# Nanobody mutations against a DUF4240 domain-containing protein

The target was a DUF4240 domain-containing protein from Weeksellaceae, possibly a single domain of it.

Target sequence: MMERKIFKDVLWETIEDYTMLLHLLPCIYNDINEKYDNNLEVAKKILLFYLENDYVSFFYENWKNPLNYIEIPKDKALKLLVETSSWENLDKDDLWVTASATKKGEHLYYSGEIMDENFKIPELFV

Starting nanobody, numbered sequentially along the chain: QVQLQESGGGLVQAGGSLRLSCAASGRTISDYIMGWFRQAPGKEREFVAAIGRRGRRTNYADSVKGRFTISRDNAKNTVYLQMNSLKPEDTAVYYCAARDKYDTEPNGNYWGQGTQVTVSS

Nothing was measured in the laboratory; all structures and outcomes are computed predictions.

## CDR1 and CDR2 around target residues 12 to 19

Step 1, Arg57Ser, gave a poorer predicted binder than the starting nanobody. Arg57, in CDR2, had formed a salt bridge with target Glu13, which a short, neutral serine cannot replace. The variant could not be placed reliably on the target, so the cause remained uncertain. The starting nanobody stayed as the working design.

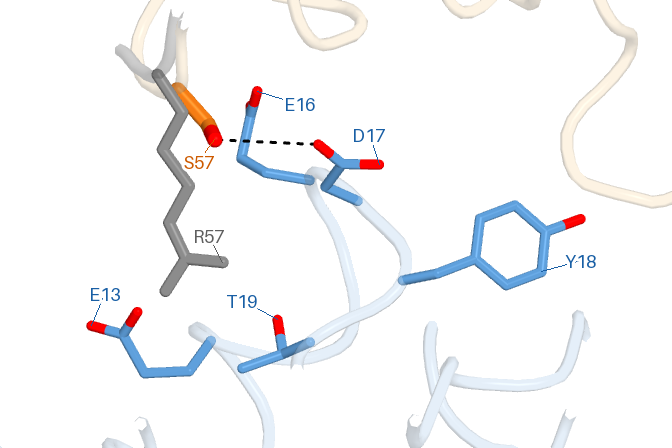
Arg57Ser, with the old side chain in gray, the new one in orange and target Glu13, Glu16, Asp17, Tyr18 and Thr19 in blue. In every panel, a dashed line is a polar contact in that particular model; the text follows the consensus of the predictions, so the two can differ.

In step 2, Met34Arg in CDR1 was predicted to weaken binding and was dropped. Met34 had only grazed target Leu67, and the variant yielded no dependable model of the complex. This side chain usually points into a nanobody's core, so a charge there may have disturbed the fold.

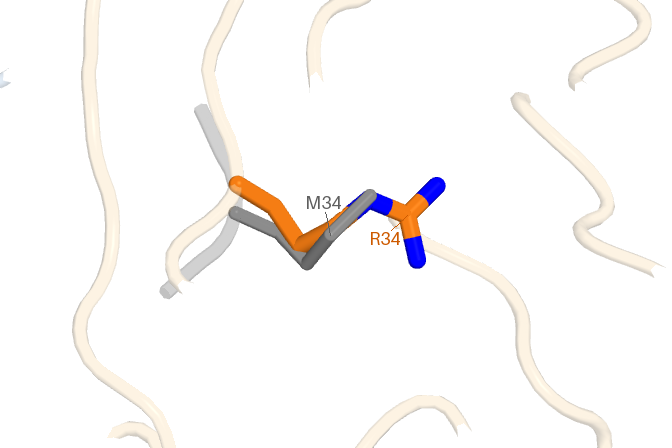
Met34Arg, with no target residue near enough to be drawn.

Step 3, Arg56Trp in CDR2, left predicted binding about the same and was not kept. Like arginine, tryptophan lay against target Trp12 and Glu16 and hydrogen-bonded to Glu16 through its backbone. The salt bridge to target Glu13 disappeared, while one appeared between binder Asp62 and target Lys92. The charge at position 56 therefore seemed dispensable.

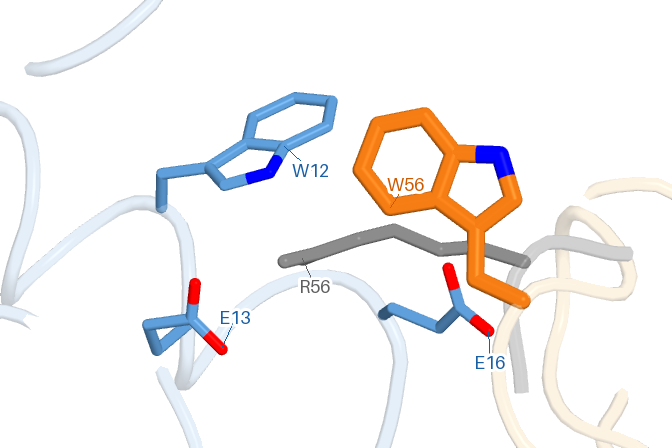
Arg56Trp beside target Trp12, Glu13 and Glu16.

Ile33Leu, in step 4, made no appreciable difference to predicted binding, and isoleucine was retained. This CDR1 residue had touched target Asp17, Tyr18 and Leu67, whereas leucine reached only Tyr18. With small gains and losses elsewhere, the narrower contact was apparently tolerated.

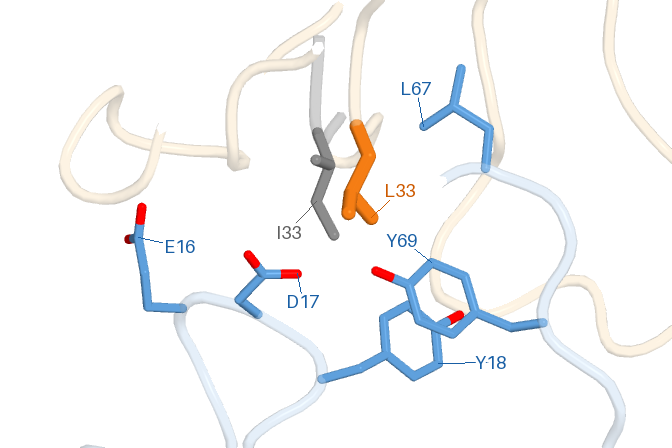
Ile33Leu among target Glu16, Asp17, Tyr18, Leu67 and Tyr69.

Step 5 introduced Arg54Phe in CDR2, which was predicted to strengthen binding. Arginine had hydrogen-bonded to target Tyr110. Phenylalanine gave that up and settled against target Trp12, Ile15 and Glu16, keeping the backbone hydrogen bond to Glu16. An aromatic ring probably suited the nonpolar side chains of this helix better than a charged group did. The variant became the working design.

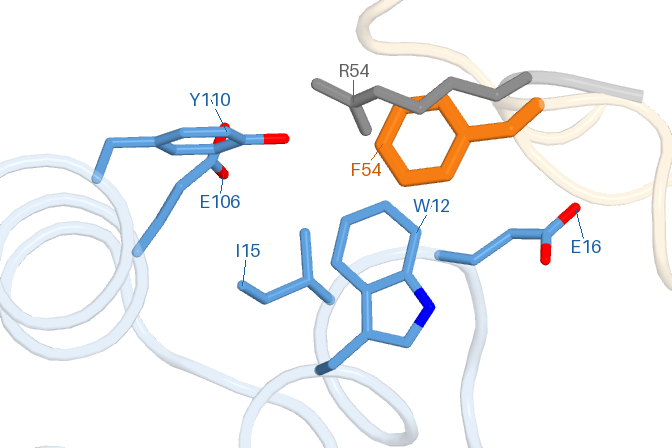
Arg54Phe with target Trp12, Ile15, Glu16, Glu106 and Tyr110.

Step 6 paired Arg56Lys with Thr104Ser in CDR3 and produced a comparable predicted binder. Lysine kept the salt bridge to target Glu13, but not the one Arg56 now made to target Glu16. Threonine had rested against target Phe59 and Glu71, while the smaller serine only brushed Glu71. These losses appeared to cost little overall, and neither mutation was adopted.

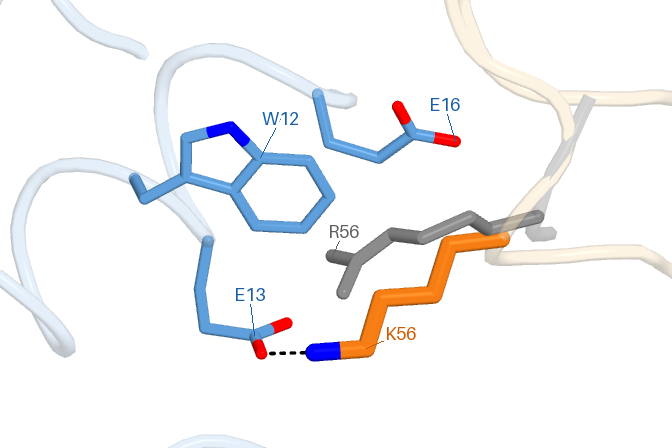
Arg56Lys next to target Trp12, Glu13 and Glu16.

In step 7, Arg56Ile and Arg57Ser together gave a better predicted binder. The arginines' salt bridges to target Glu13 and Glu16 were lost. Instead, Ile56 lay against target Trp12 and Glu16, and Ser57 touched and hydrogen-bonded to target Asp17. Close fit may have mattered more here than charge pairing. Arg57Ser had been unfavorable alone in step 1, so its effect seemed to depend on its neighbors, now Phe54 and Ile56. Both mutations entered the working design.

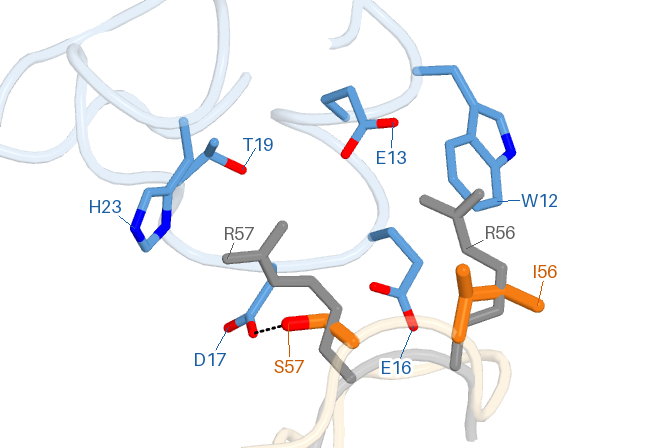
Arg56Ile and Arg57Ser with target Trp12, Glu13, Glu16, Asp17, Thr19 and His23.

## CDR3 and the neighboring target helices and loops

Step 8, Tyr102His in CDR3, left predicted binding essentially unchanged and was not carried forward. Tyrosine had leaned on target Thr102 and Lys103 and hydrogen-bonded to target Glu106. Histidine preserved the last two contacts, suggesting that a smaller polar ring could do much the same job.

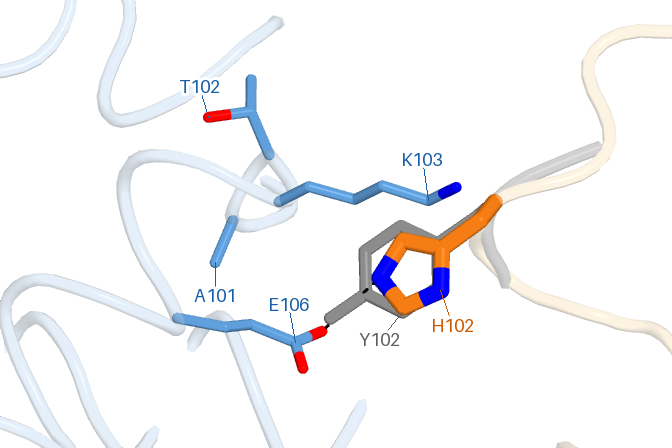
Tyr102His facing target Ala101, Thr102, Lys103 and Glu106.

Step 9 combined Arg99Gly and Asn109Ala in CDR3 and was predicted to weaken binding greatly. Arg99 had lain along target Leu67 and Tyr69 and hydrogen-bonded to the Tyr69 backbone. Asn109 had touched target Leu67 and bonded to its backbone. Both replacements scarcely reached Leu67, probably loosening the hold on this loop, although their separate effects could not be told apart. The pair was discarded.

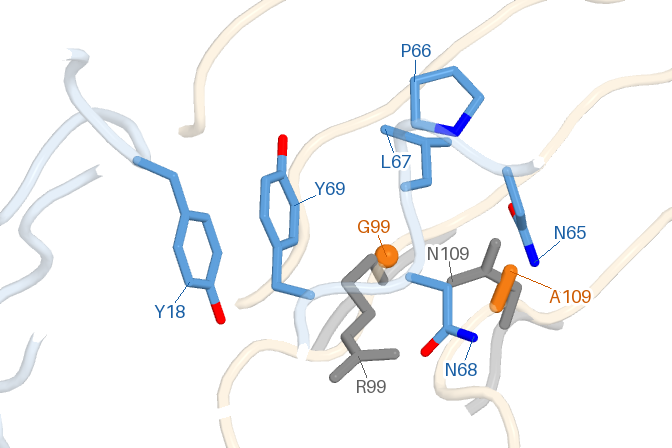
Arg99Gly and Asn109Ala near target Tyr18 and the target loop from Asn65 to Tyr69.

Tyr102Ser with Asn107Gly, in step 10, made a far poorer predicted binder and was also set aside. Tyr102 had engaged target Thr102, Lys103 and Glu106, whereas Asn107 had only skimmed target Asn68 in the working design. No trustworthy bound arrangement emerged for the variant. Loss of the ring or a more flexible CDR3 could have contributed.

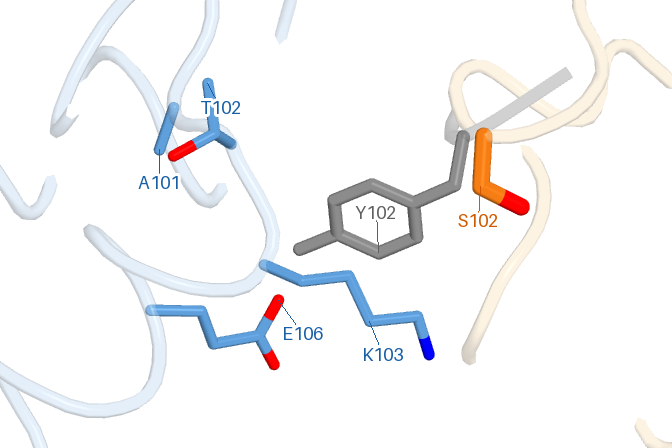
Tyr102Ser, with the variant laid onto the earlier design's pose, beside target Ala101, Thr102, Lys103 and Glu106.

Step 11, Phe54Leu in CDR2, was predicted to weaken binding. Leucine still met target Trp12 and Glu16 but no longer reached target Ile15, and binder Arg53 also lost its contact with Ile15. Nonpolar character alone seemed insufficient, with the broader ring covering the helix more fully. Phe54 stayed.

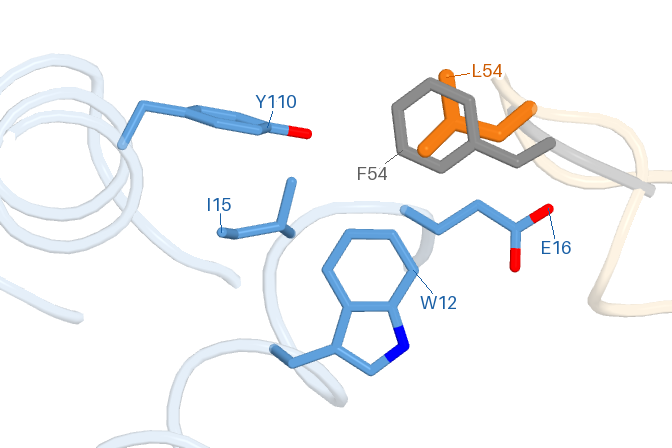
Phe54Leu with target Trp12, Ile15, Glu16 and Tyr110.

In step 12, Lys101Tyr in CDR3 produced a much poorer predicted binder. Lysine had touched target Ile15 and Tyr18 and hydrogen-bonded to target Ser100 and the backbones of target Thr14 and Ala101. Tyrosine kept most of this, exchanging the Ala101 bond for one to Ile15, so the contacts did not explain so large a drop. A slender, positive side chain may better suit a site lined by backbone carbonyls and nearby acids. Lysine was retained.

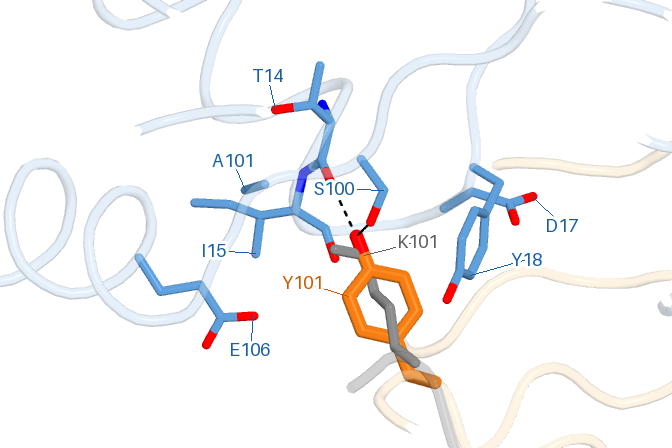
Lys101Tyr among target Thr14, Ile15, Asp17, Tyr18, Ser100, Ala101 and Glu106.

Step 13, Tyr102Glu, was predicted to weaken binding sharply and was rejected. Glutamate still touched target Lys103 but lost the contact with target Thr102 and the hydrogen bond to target Glu106. Unlike tyrosine or histidine, it offered no ring or hydrogen-bond donor, and its charge probably repelled Glu106.

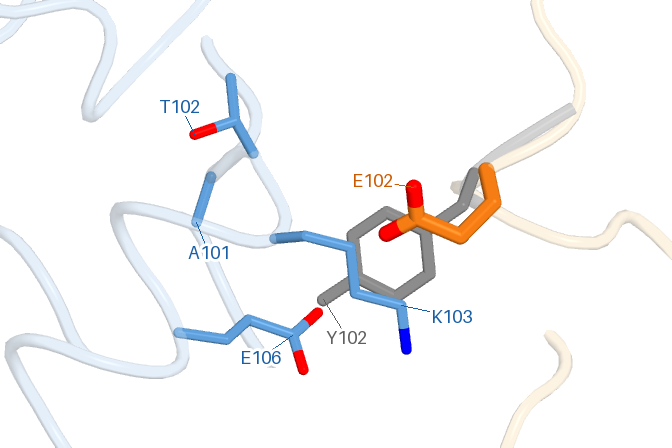
Tyr102Glu facing target Ala101, Thr102, Lys103 and Glu106.

## The target loops around Asp17 and Leu67

Step 14 brought together Ala50Ser and Gly52Ala in CDR2 and Gly108Asn in CDR3, and the result was a better predicted binder. Gly52 had hardly reached target Glu16 and Asp17, whereas alanine sat against both. Ser50 gained a faint contact with target Leu67, and position 108 made no consistent contact before or after. The added methyl at position 52 plausibly filled a small gap, but none of these mutations was tested alone. All three joined the working design.

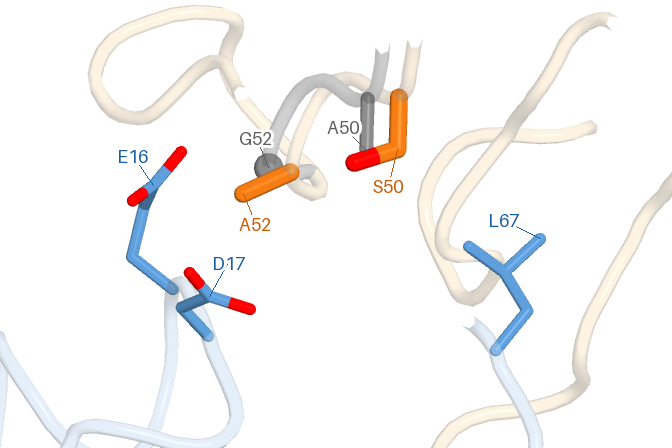
Gly52Ala and Ala50Ser with target Glu16, Asp17 and Leu67.

Ala52Val, in step 15, was predicted to weaken binding substantially. Valine touched target Glu16 and Asp17, as alanine had, but other contacts gave way. Binder Phe54 left target Ile15, binder Ser57 lost its hydrogen bond to target Asp17, and binder Asp62 lost its salt bridge to target Lys92. The branched side chain probably pushed CDR2 out of position, and alanine was kept.

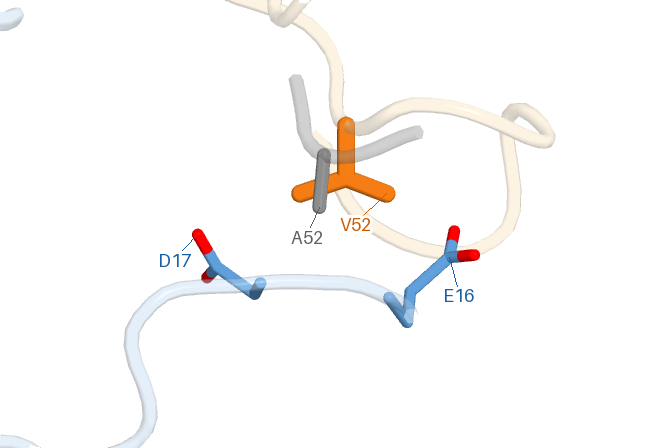
Ala52Val beside target Glu16 and Asp17.

Step 16 combined Ala52Tyr, Arg99Gly and Asn107Gln, giving a far poorer predicted binder. Tyr52 extended to target Tyr18, while binder Arg53 lost contacts with target Ile15 and Glu16. Gly99 gave up arginine's hold on target Leu67 and Tyr69, and Gln107 lacked the hydrogen bonds that Asn107 now made to target Asn68. Crowding in CDR2 and a looser CDR3 may both have contributed. None of the mutations was kept.

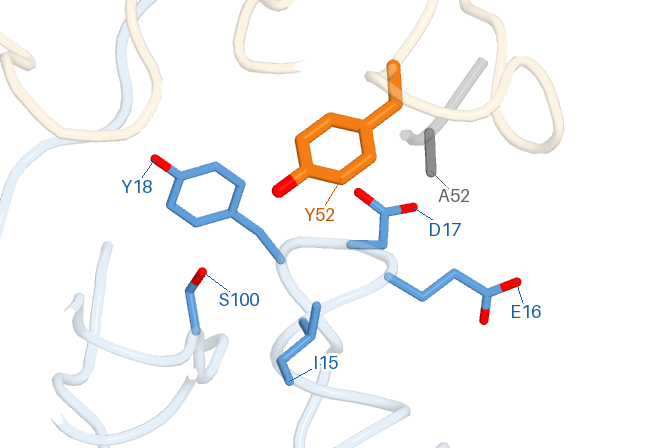
Ala52Tyr among target Ile15, Glu16, Asp17, Tyr18 and Ser100.

In step 17, the CDR3 mutations Asp103Phe, Asn107Arg and Asn109Gln were together predicted to weaken binding severely. Asp103 had only grazed target Tyr18, whereas phenylalanine lay against target Tyr18, Phe59 and Tyr69. Gln109 preserved the contacts with target Leu67. However, Arg107 lost the hydrogen bonds to target Asn68, and binder Arg53 and Phe54 both left target Ile15. The new aromatic contacts apparently did not compensate, and the working design stood.

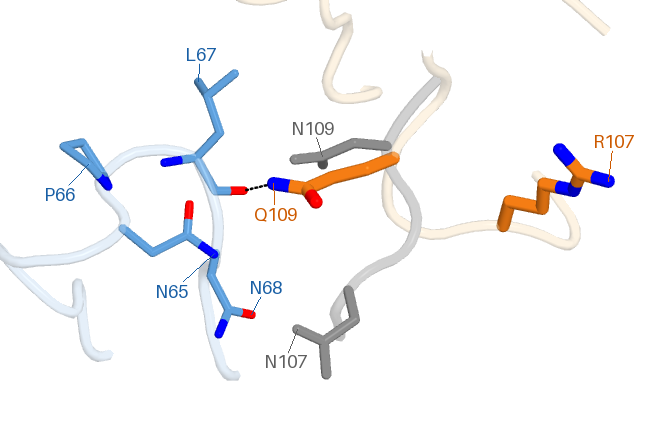
Asn109Gln and Asn107Arg along target Asn65, Pro66, Leu67 and Asn68.

## The interface as a whole

The best design came from step 14 and carried Ala50Ser, Gly52Ala, Arg54Phe, Arg56Ile, Arg57Ser and Gly108Asn. It was a far better predicted binder than the starting nanobody, with an interface modelled at moderate confidence.

Final sequence: QVQLQESGGGLVQAGGSLRLSCAASGRTISDYIMGWFRQAPGKEREFVASIARFGISTNYADSVKGRFTISRDNAKNTVYLQMNSLKPEDTAVYYCAARDKYDTEPNNNYWGQGTQVTVSS

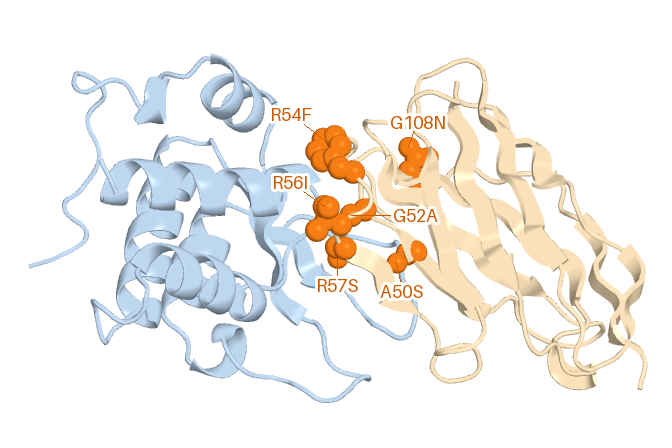
The whole final complex, with the target in pale blue, the binder in pale orange and side chains that differ from the start as orange spheres.

In CDR2, the predictions favored close fit over extra positive charge, despite the acidic target surface. They preferred an aromatic ring at binder position 54 against target Trp12 and Ile15, and Ile56 paired with a small, polar Ser57 beside target Asp17. Alanine suited binder position 52, where even valine appeared too large. Binder Arg53, never varied, kept a salt bridge to target Glu106.

In CDR3, they favored lysine at position 101, near target Thr14 and Ser100, and a hydrogen-bonding ring at position 102, facing target Glu106. Binder Arg99, Asn107 and Asn109 held the target loop from Leu67 to Tyr69, although these were only mutated in combinations. The changes to avoid, by these predictions, were bulk at binder position 52, arginine at 34, tyrosine at 101, an acid at 102, and combinations that stripped hydrogen bonds from that target loop.